# Side chains at the interface of a minibinder and a DUF7147 protein

Our target was the DUF7147 domain-containing protein from Bacillales.

Target sequence: MDTQRFIELGEGFGDVFELCELIRTNRSRICRAFILEKDAAEEAVSLAVALFPAGGGHFMPVYICREGIRAGSARQRMFTDALDEAGAGPVTLKVRPSSVFGSPEEYYRHLTGVLRANRLLPAPELMLRARRQMPPL

Starting minibinder: NKYSENTLIMDAILDSEYIPDPQDAIDYVREELRKIGFKLLRVESIRRVGDRWELTIIVERLPQ

Co-folded model of the target and the binder:
């Protein structure tokens, strides 16, 4: 069962504003957030957040700003600030750069496998969906 | 209101034909939740639908 799908924001060009808005408006759905450091390019990071699907969703979206983000930059701080406001924090891990893969699709299959193997995403046989919290009564 | 920001109500769908007992399904879900930093607080319902287990659960997000 293919339960996670990466969704690039800004076609991969660091649209951190959109990512932060997703974090702020979906805080109850946050599964895990990531800072992905490239093995060969330690100056650049990718920023991502995995959200539990709501309602009738069939996959866990992993929204990602893949390129254009410098480590330690104001854009990275925007991301961590949004997570702090949501009561969450990122996990940082080193990953291979996307340039060593034949396509973005191959790269994201690899990332999914790495994140699952590191116990950072649910296993493929388990789908977890967030519900809205209901008031008492 | 008894729910906090760290308490979530979720649906869990476990697609495994090799788990015949509901307690084993609950144990599997509990362990997978623990791996990703969530504690299973309660199982509100569980049922078998075909070769899947469908659960409604209450969980707590643990500090990172």
């Amino acid at each position: 069962m293919d339960t996670q799908r990466f969704i690039e924001l800004g076609e991969g060009f660091g649209d951190v504003f959109e990512l932060c808005e997703l974090i702020r408006t979906n805080r109850s759905r946050i599964c895990r957030a990531f800072i992905l450091e490239k093995d060969a390019a330690e100056e650049a990071v990718s920023l991502a957040v995995a959200l539990f699907p709501a309602g009738g969703g069939h996959f866990m979206p992993v929204y990602i700003c893949r390129e254009g983000i410098r480590a330690g930059s104001a854009r990275q701080r925007m991301f961590t600030d949004a997570l702090d406001e949501a009561g969450a924090g990122p996990v940082t891990l080193k990953v291979r750069p996307s340039s060593v893969f034949g396509s973005p699709e191959e790269y994201y299959r690899h990332l999914t496998g790495v994140l699952r193997a590191n116990r950072l995403l649910p296993a493929p046989e388990l789908m977890l969906r967030a519900r809205r919290q209901m008031p008492p009564l | 209101n008894k729910y906090s920001e760290n308490t979530l109500i979720m649906d869990a769908i476990l697609d495994s034909e090799y788990i015949p007992d509901p307690q084993d399904a609950i144990d599997y879900v509990r362990e997978e939740l623990r791996k990703i930093g969530f504690k299973l607080l309660r199982v509100e319902s569980i049922r078998r639908v075909g070769d899947r287990w469908e659960l409604t659960i209450i969980v707590e997000r643990l500090p990172q």

Every structure here was generated by a model, and every effect on binding was predicted from those structures rather than measured.

## The binder's strands and helix

Let's begin with N1L+A12I. The binder's N1 had no stable contact with the target, while its A12, on the first strand, grazed target L126, M127 and L128. In the predictions, the pair appeared to compromise binding severely. The variant could not be placed reliably; a branched isoleucine may have crowded the strand, though either replacement could have been responsible. Like every variant that failed to improve on the running best, it was dropped.

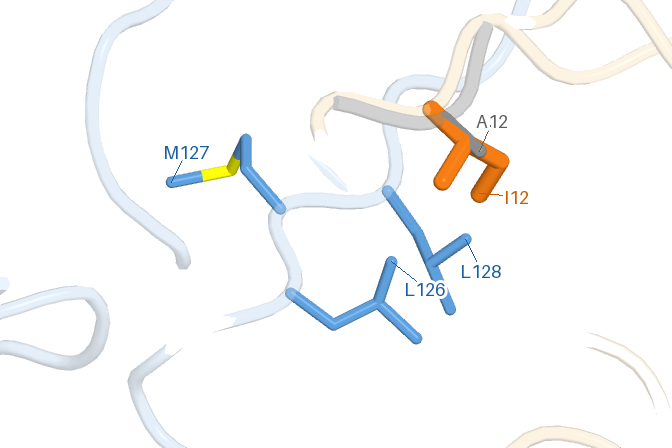
A12I overlaid on the earlier pose, with the old side chain in gray, the new one in orange and target L126, M127 and L128 in blue. Each close-up shows one of several predicted models, with close polar atoms joined by dashes; only those that persist from model to model count as bonds in the text.

Next came T56D, on the binder's third strand, where threonine had hydrogen-bonded to target R131. This variant was predicted to keep roughly the same affinity. The aspartate only brushed that arginine, but binder D11 gained a salt bridge to target R129, so perhaps the two changes offset each other. The starting design remained the running best.

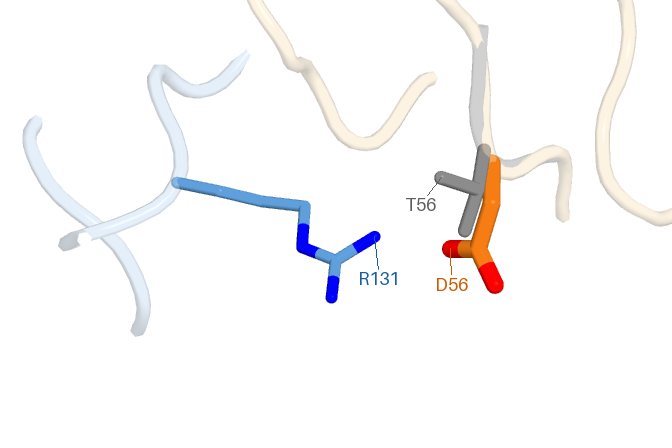
The binder's T56D replacement beside target R131.

F38K changed a phenylalanine on the binder's second strand that had rested against target C31 and F52. In this variant, the modelled interaction was weakened. No dependable pose emerged, but a charged lysine would plausibly be a poor substitute for an aromatic ring among such nonpolar neighbours.

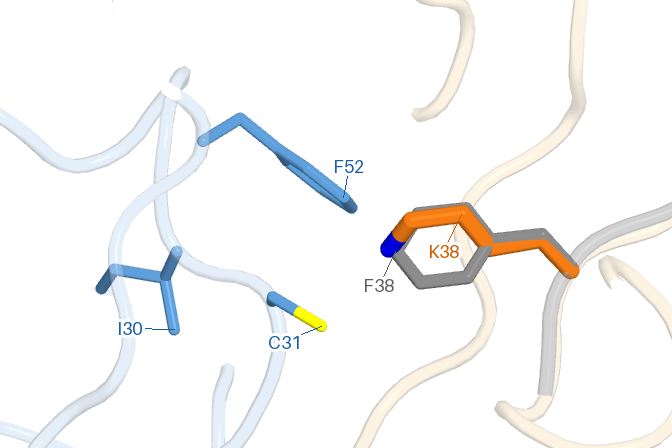
F38K overlaid on the earlier pose, near target I30, C31 and F52.

Now consider D15L+L33Y. Binder D15 had touched target M1 and shared a backbone hydrogen bond with target E125, while L33, on the binder's helix, lay against target L128. Together the replacements reduced predicted affinity. The new contacts were uncertain. Tyrosine may have been too bulky, or leucine ill suited to a polar spot, and we could not separate the two.

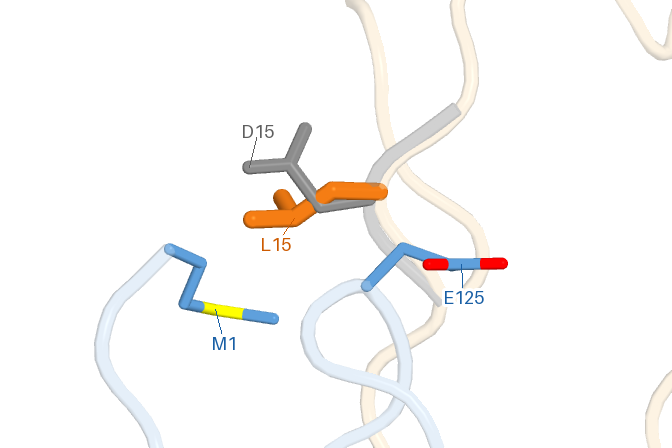
D15L overlaid on the earlier pose, with target M1 and E125.

S4T+A12W paired a binder loop serine that had no consistent partner with the alanine beside target L126, M127 and L128. Bearing these replacements, the binder was expected to bind less strongly. Its placement was unresolved. Both larger residues tried at position 12 had now accompanied a loss, suggesting limited room, although neither was tested alone.

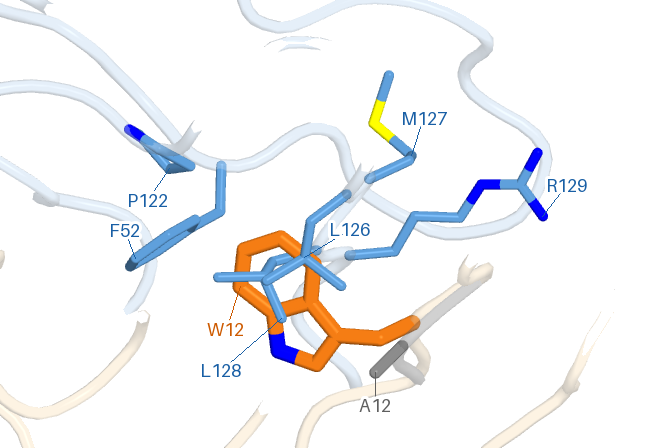
A12W overlaid on the earlier pose, among target F52, P122 and L126 through R129.

## The N-terminal loop and the start of the first strand

With K2N+L55M, we came to two binder residues, in the N-terminal loop and the third strand, that made no lasting contact with the target. This binder was computed to bind about as strongly as the running best. The new residues also stayed clear of steady contact, which probably explains the result, and neither was kept.

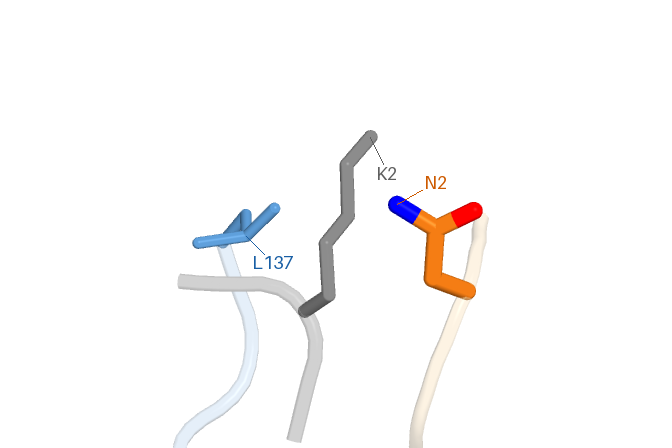
K2N near target L137, with the old binder overlaid on the new pose.

Then N1L was tried alone, replacing a binder asparagine with no regular partner on the target. According to the calculation, it appeared to compromise binding. There was no trustworthy pose, and the contacts offered no explanation. The loss was smaller than with N1L+A12I, suggesting that A12I had added a cost of its own.

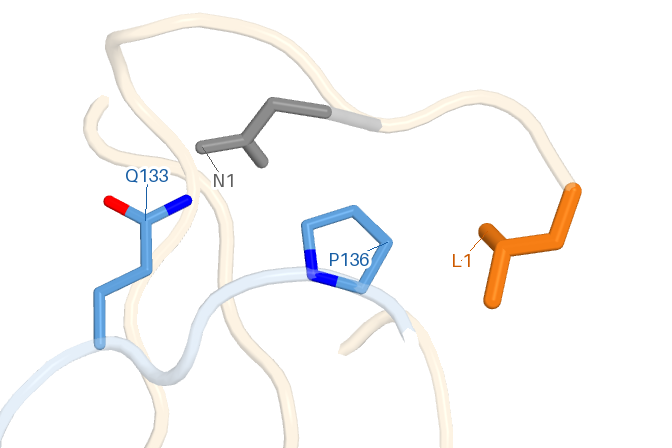
N1L overlaid on the earlier pose, near target Q133 and P136.

What about L8E? This leucine, on the binder's first strand, had leaned on target S28. The variant lost predicted affinity and could not be positioned with confidence. A reasonable inference is that this site preferred a sizeable uncharged surface to a carboxylate, which is costly to take out of water.

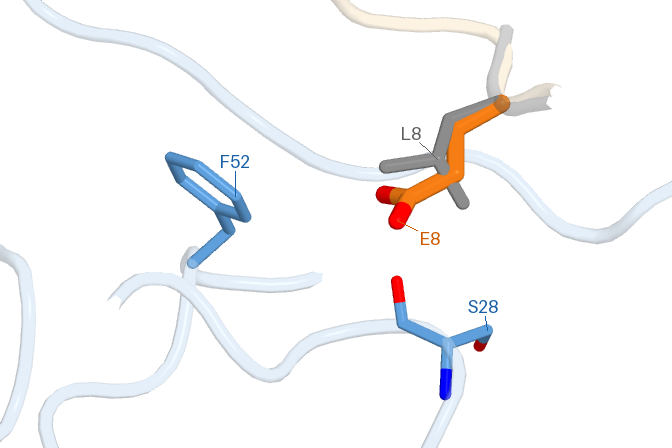
L8E overlaid on the earlier pose, with target S28 and F52.

L8Y+E17P changed that same leucine beside target S28, along with a binder loop glutamate that had no persistent contact. Here the predicted interaction was strengthened, and the variant became the running best. Binder Y8 lay against both S28 and Q133 of the target, while binder P17 remained without a partner. Elsewhere, binder E32 gained a hydrogen bond to the backbone of target A123, and binder I58 settled against target M134. The ring's longer reach offered a likely reason, though proline may also have helped by stiffening its loop.

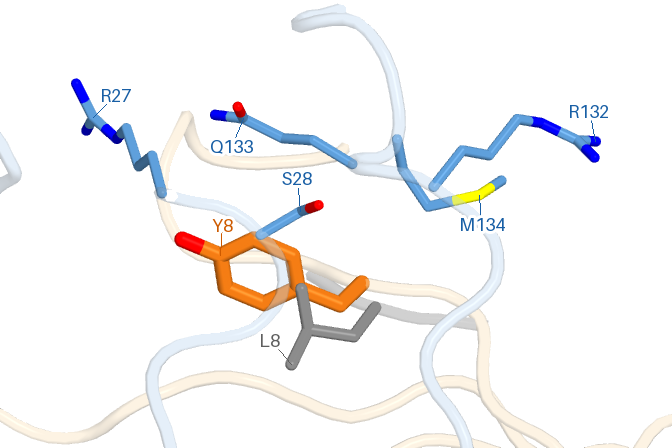
L8Y among target R27, S28, R132, Q133 and M134.

From that design came Y8H+I58L, replacing the binder tyrosine against target S28 and Q133 and the isoleucine against target M134. The pair reduced computed affinity. Binder H8 retained only the contact with target S28, binder L58 still met target M134, and binder I9 lost its packing against target R132. The smaller ring may have spanned the site less well, but I58L could have contributed.

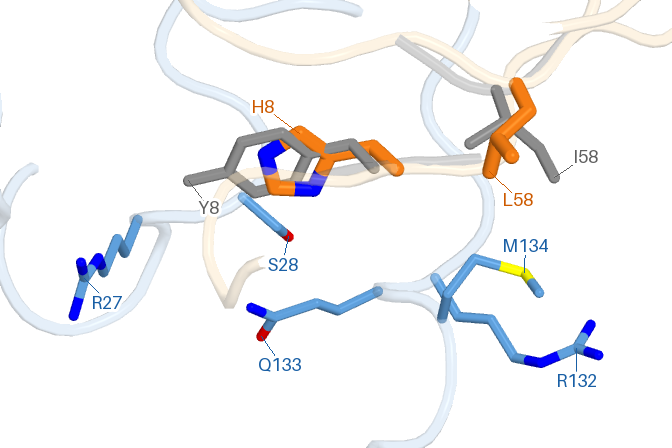
Y8H+I58L with target R27, S28, R132, Q133 and M134.

## The hydrophobic patch and the target's C-terminal stretch

L33W+F38W took us to binder L33, which had sat against target L128, and binder F38, which had sat against target F52. Carrying both tryptophans, the binder was predicted to bind far less strongly. No convincing arrangement was found. Since both residues remained hydrophobic, excess bulk seemed the likeliest problem, either at the interface or within the binder's own fold.

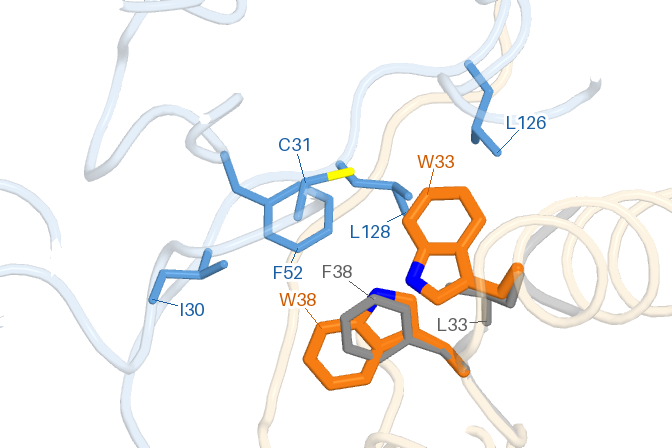
L33W+F38W overlaid on the earlier pose, near target I30, C31, F52, L126 and L128.

In the binder's N-terminal loop, E5W+N6L replaced a glutamate with a backbone hydrogen bond to target Q133 and an asparagine that skimmed target R27, G87 and Q133. This binder was modelled as binding much more weakly than the running best. Its contacts could not be assigned. Two greasy side chains may have been a poor match for the polar surroundings of target R27 and Q133.

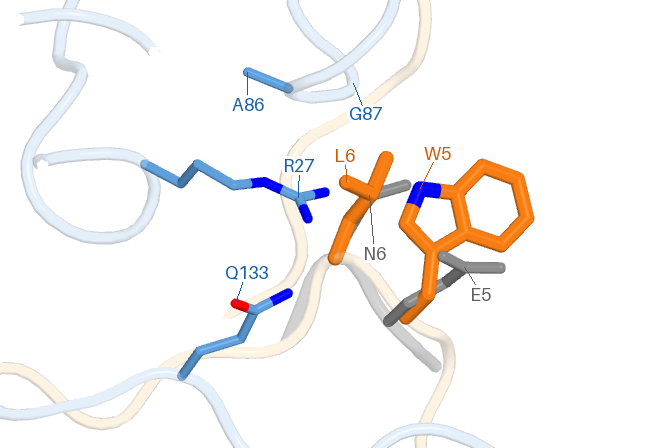
E5W+N6L with target R27, A86, G87 and Q133.

In Y3H+T56I, the outgoing binder tyrosine had rested on target M134, and the threonine had hydrogen-bonded to target R131. In the modelling, the combination appeared to compromise binding. Binder H3 held no stable contact, and binder I56 lay against the arginine without the hydrogen bond. Because T56D had given up that bond at little apparent cost, the lost tyrosine contact was a plausible cause, though an unproven one.

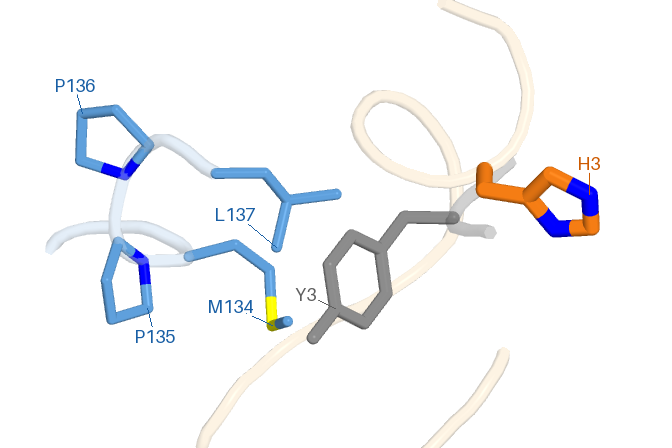
Y3H beside target M134, P135, P136 and L137.

Next was I9L. The binder's isoleucine had made backbone-to-backbone hydrogen bonds with target R131 and R132, and had packed against both and against target M134. The variant gained predicted affinity and became the running best. Leucine kept the bonds and packing with both arginines but no longer lay against the methionine, while binder F38 regained contact with target C31. Moving the side chain's branch point may have eased the fit, but the contacts did not clearly explain the gain.

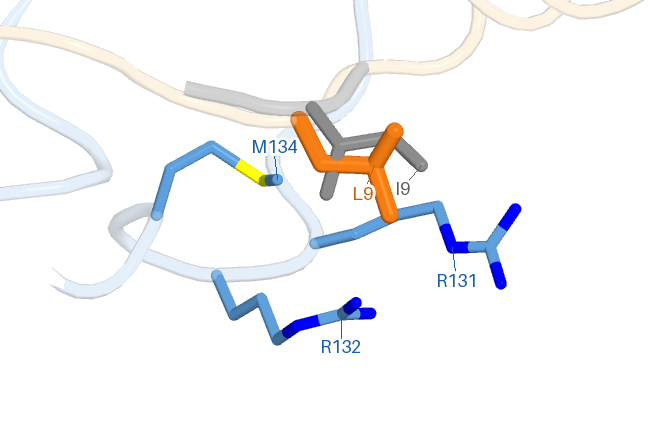
I9L alongside target R131, R132 and M134.

## Around target R27 and I30, and along the paired strands

Y8S replaced the binder tyrosine that, in this running best, hydrogen-bonded to target R27 and lay across target S28 and Q133. The computed interaction was greatly weakened, leaving no reliable pose. This single replacement showed that the tyrosine itself mattered to the prediction. Serine also carries a hydroxyl, but presumably lacked the reach and broad surface of the ring.

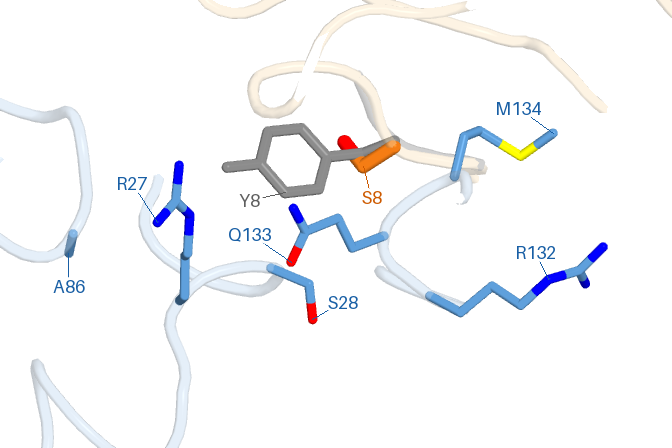
Y8S overlaid on the earlier pose, among target R27, S28, A86 and R132 through M134.

Now take F38Y+R61Q. Binder F38 had contacted target C31 and F52, while binder R61 had hydrogen-bonded to the backbone of target I30 and rested against target I30 and A88. The pair sharply reduced predicted affinity. Binder Y38 kept target F52 and bonded to the backbone of target I30, a residue that binder Q61 scarcely reached. Farther away, binder E5 lost a salt bridge and binder N6 a hydrogen bond, both with target R27, and binder K35 lost a backbone hydrogen bond to target R32. Such scattered losses suggested that the binder had shifted, through either replacement or both.

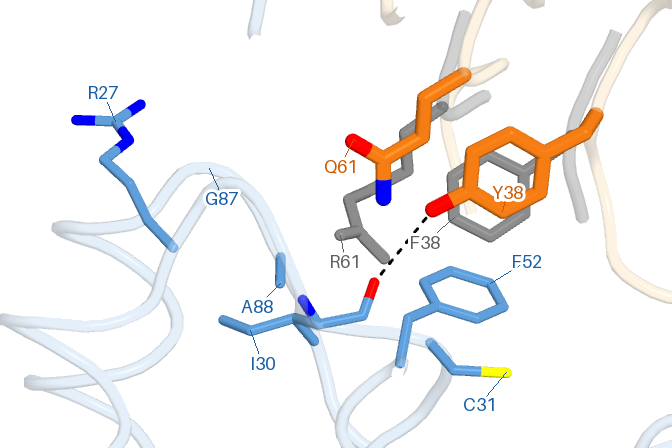
F38Y+R61Q with target R27, I30, C31, F52, G87 and A88.

K2N+I13T changed a binder lysine that by now lay against target L137 and an isoleucine whose backbone paired with that of target M127. With these replacements, the binder was expected to bind more strongly, and both were carried forward. Binder N2 only grazed target L137, and binder T13 kept the backbone bond. Threonine suits a strand and is more polar than isoleucine, which may have helped near target R129. K2N had earlier been part of a neutral pair, but on another background, so the credit remained uncertain.

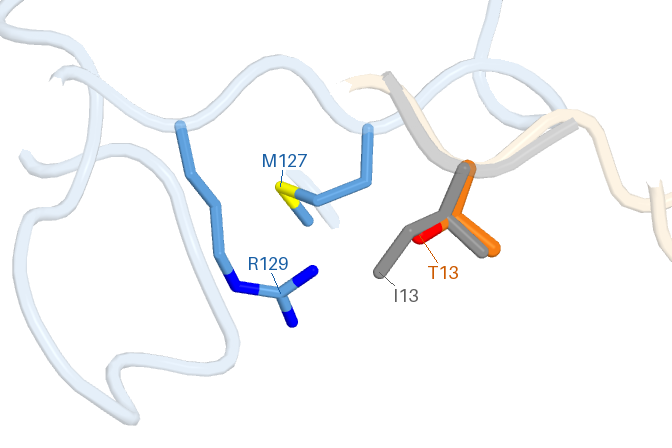
I13T beside target M127 and R129.

F38L+R61Y replaced the binder phenylalanine against target C31 and F52 and the arginine that engaged target I30 and A88. This binder was predicted to bind far more weakly than the running best. Neither new residue maintained contact with the target. Binder M10 picked up target A130, but binder E5, N6 and Y8 all lost hydrogen bonds to target R27. That side of the interface seemed to have lifted away, though we could not say which replacement was responsible.

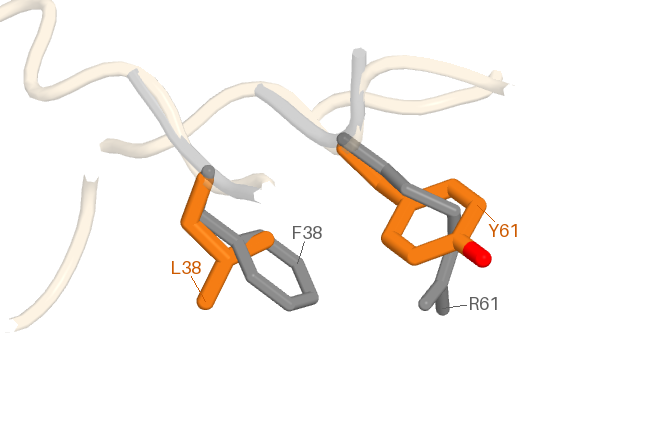
F38L+R61Y, with the old binder overlaid on the new pose and no target residue close enough to draw.

## The interface as a whole

The best design overall carried K2N+L8Y+I9L+I13T+E17P. It was predicted to bind far better than the starting design, and its interface was modelled with confidence.

Final sequence: NNYSENTYLMDATLDSPYIPDPQDAIDYVREELRKIGFKLLRVESIRRVGDRWELTIIVERLPQ

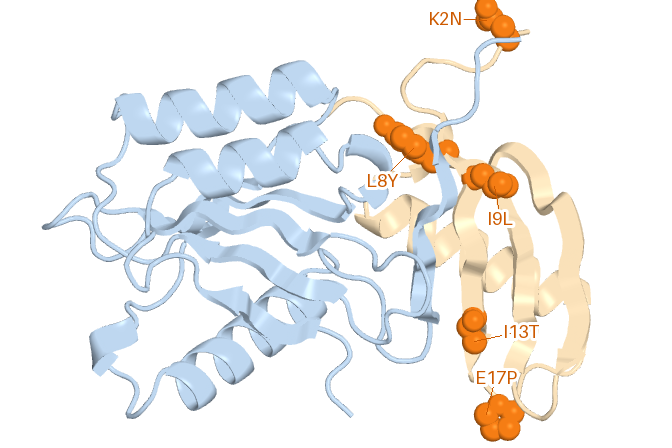
The whole final complex, with the target in pale blue, the binder in pale orange and the side chains that differ from the start as orange spheres.

So what did this target want? The predictions favored a binder strand paired along the target's C-terminal stretch, with the backbones of binder T7, L9, D11, T13 and D15 bonded to target residues between E125 and M134. On that strand they favored tyrosine at position 8, spanning target R27, S28 and Q133, and leucine over isoleucine at position 9. Binder D11 supplied a salt bridge to target R131, though it was never varied. Binder N2, T13 and P17 were favored only as members of pairs.

Beside the strand, the favored designs covered target F52 and L128 and their neighbours with nonpolar binder residues M10, L33, I36 and F38. They also kept binder R61 against target I30, binder Y3 against target M134, and polar binder residues at positions 5 and 6 near target R27. Binder position 56 tolerated aspartate in place of threonine.

The clearest things to avoid in the binder, each tested alone, were glutamate or serine at position 8, lysine at 38 and leucine at 1. With less certainty, because the replacements came in pairs, the predictions also argued against enlarging A12 or L33, making positions 5 and 6 hydrophobic, replacing Y3, D15 or R61, or exchanging F38 even for another aromatic or nonpolar residue.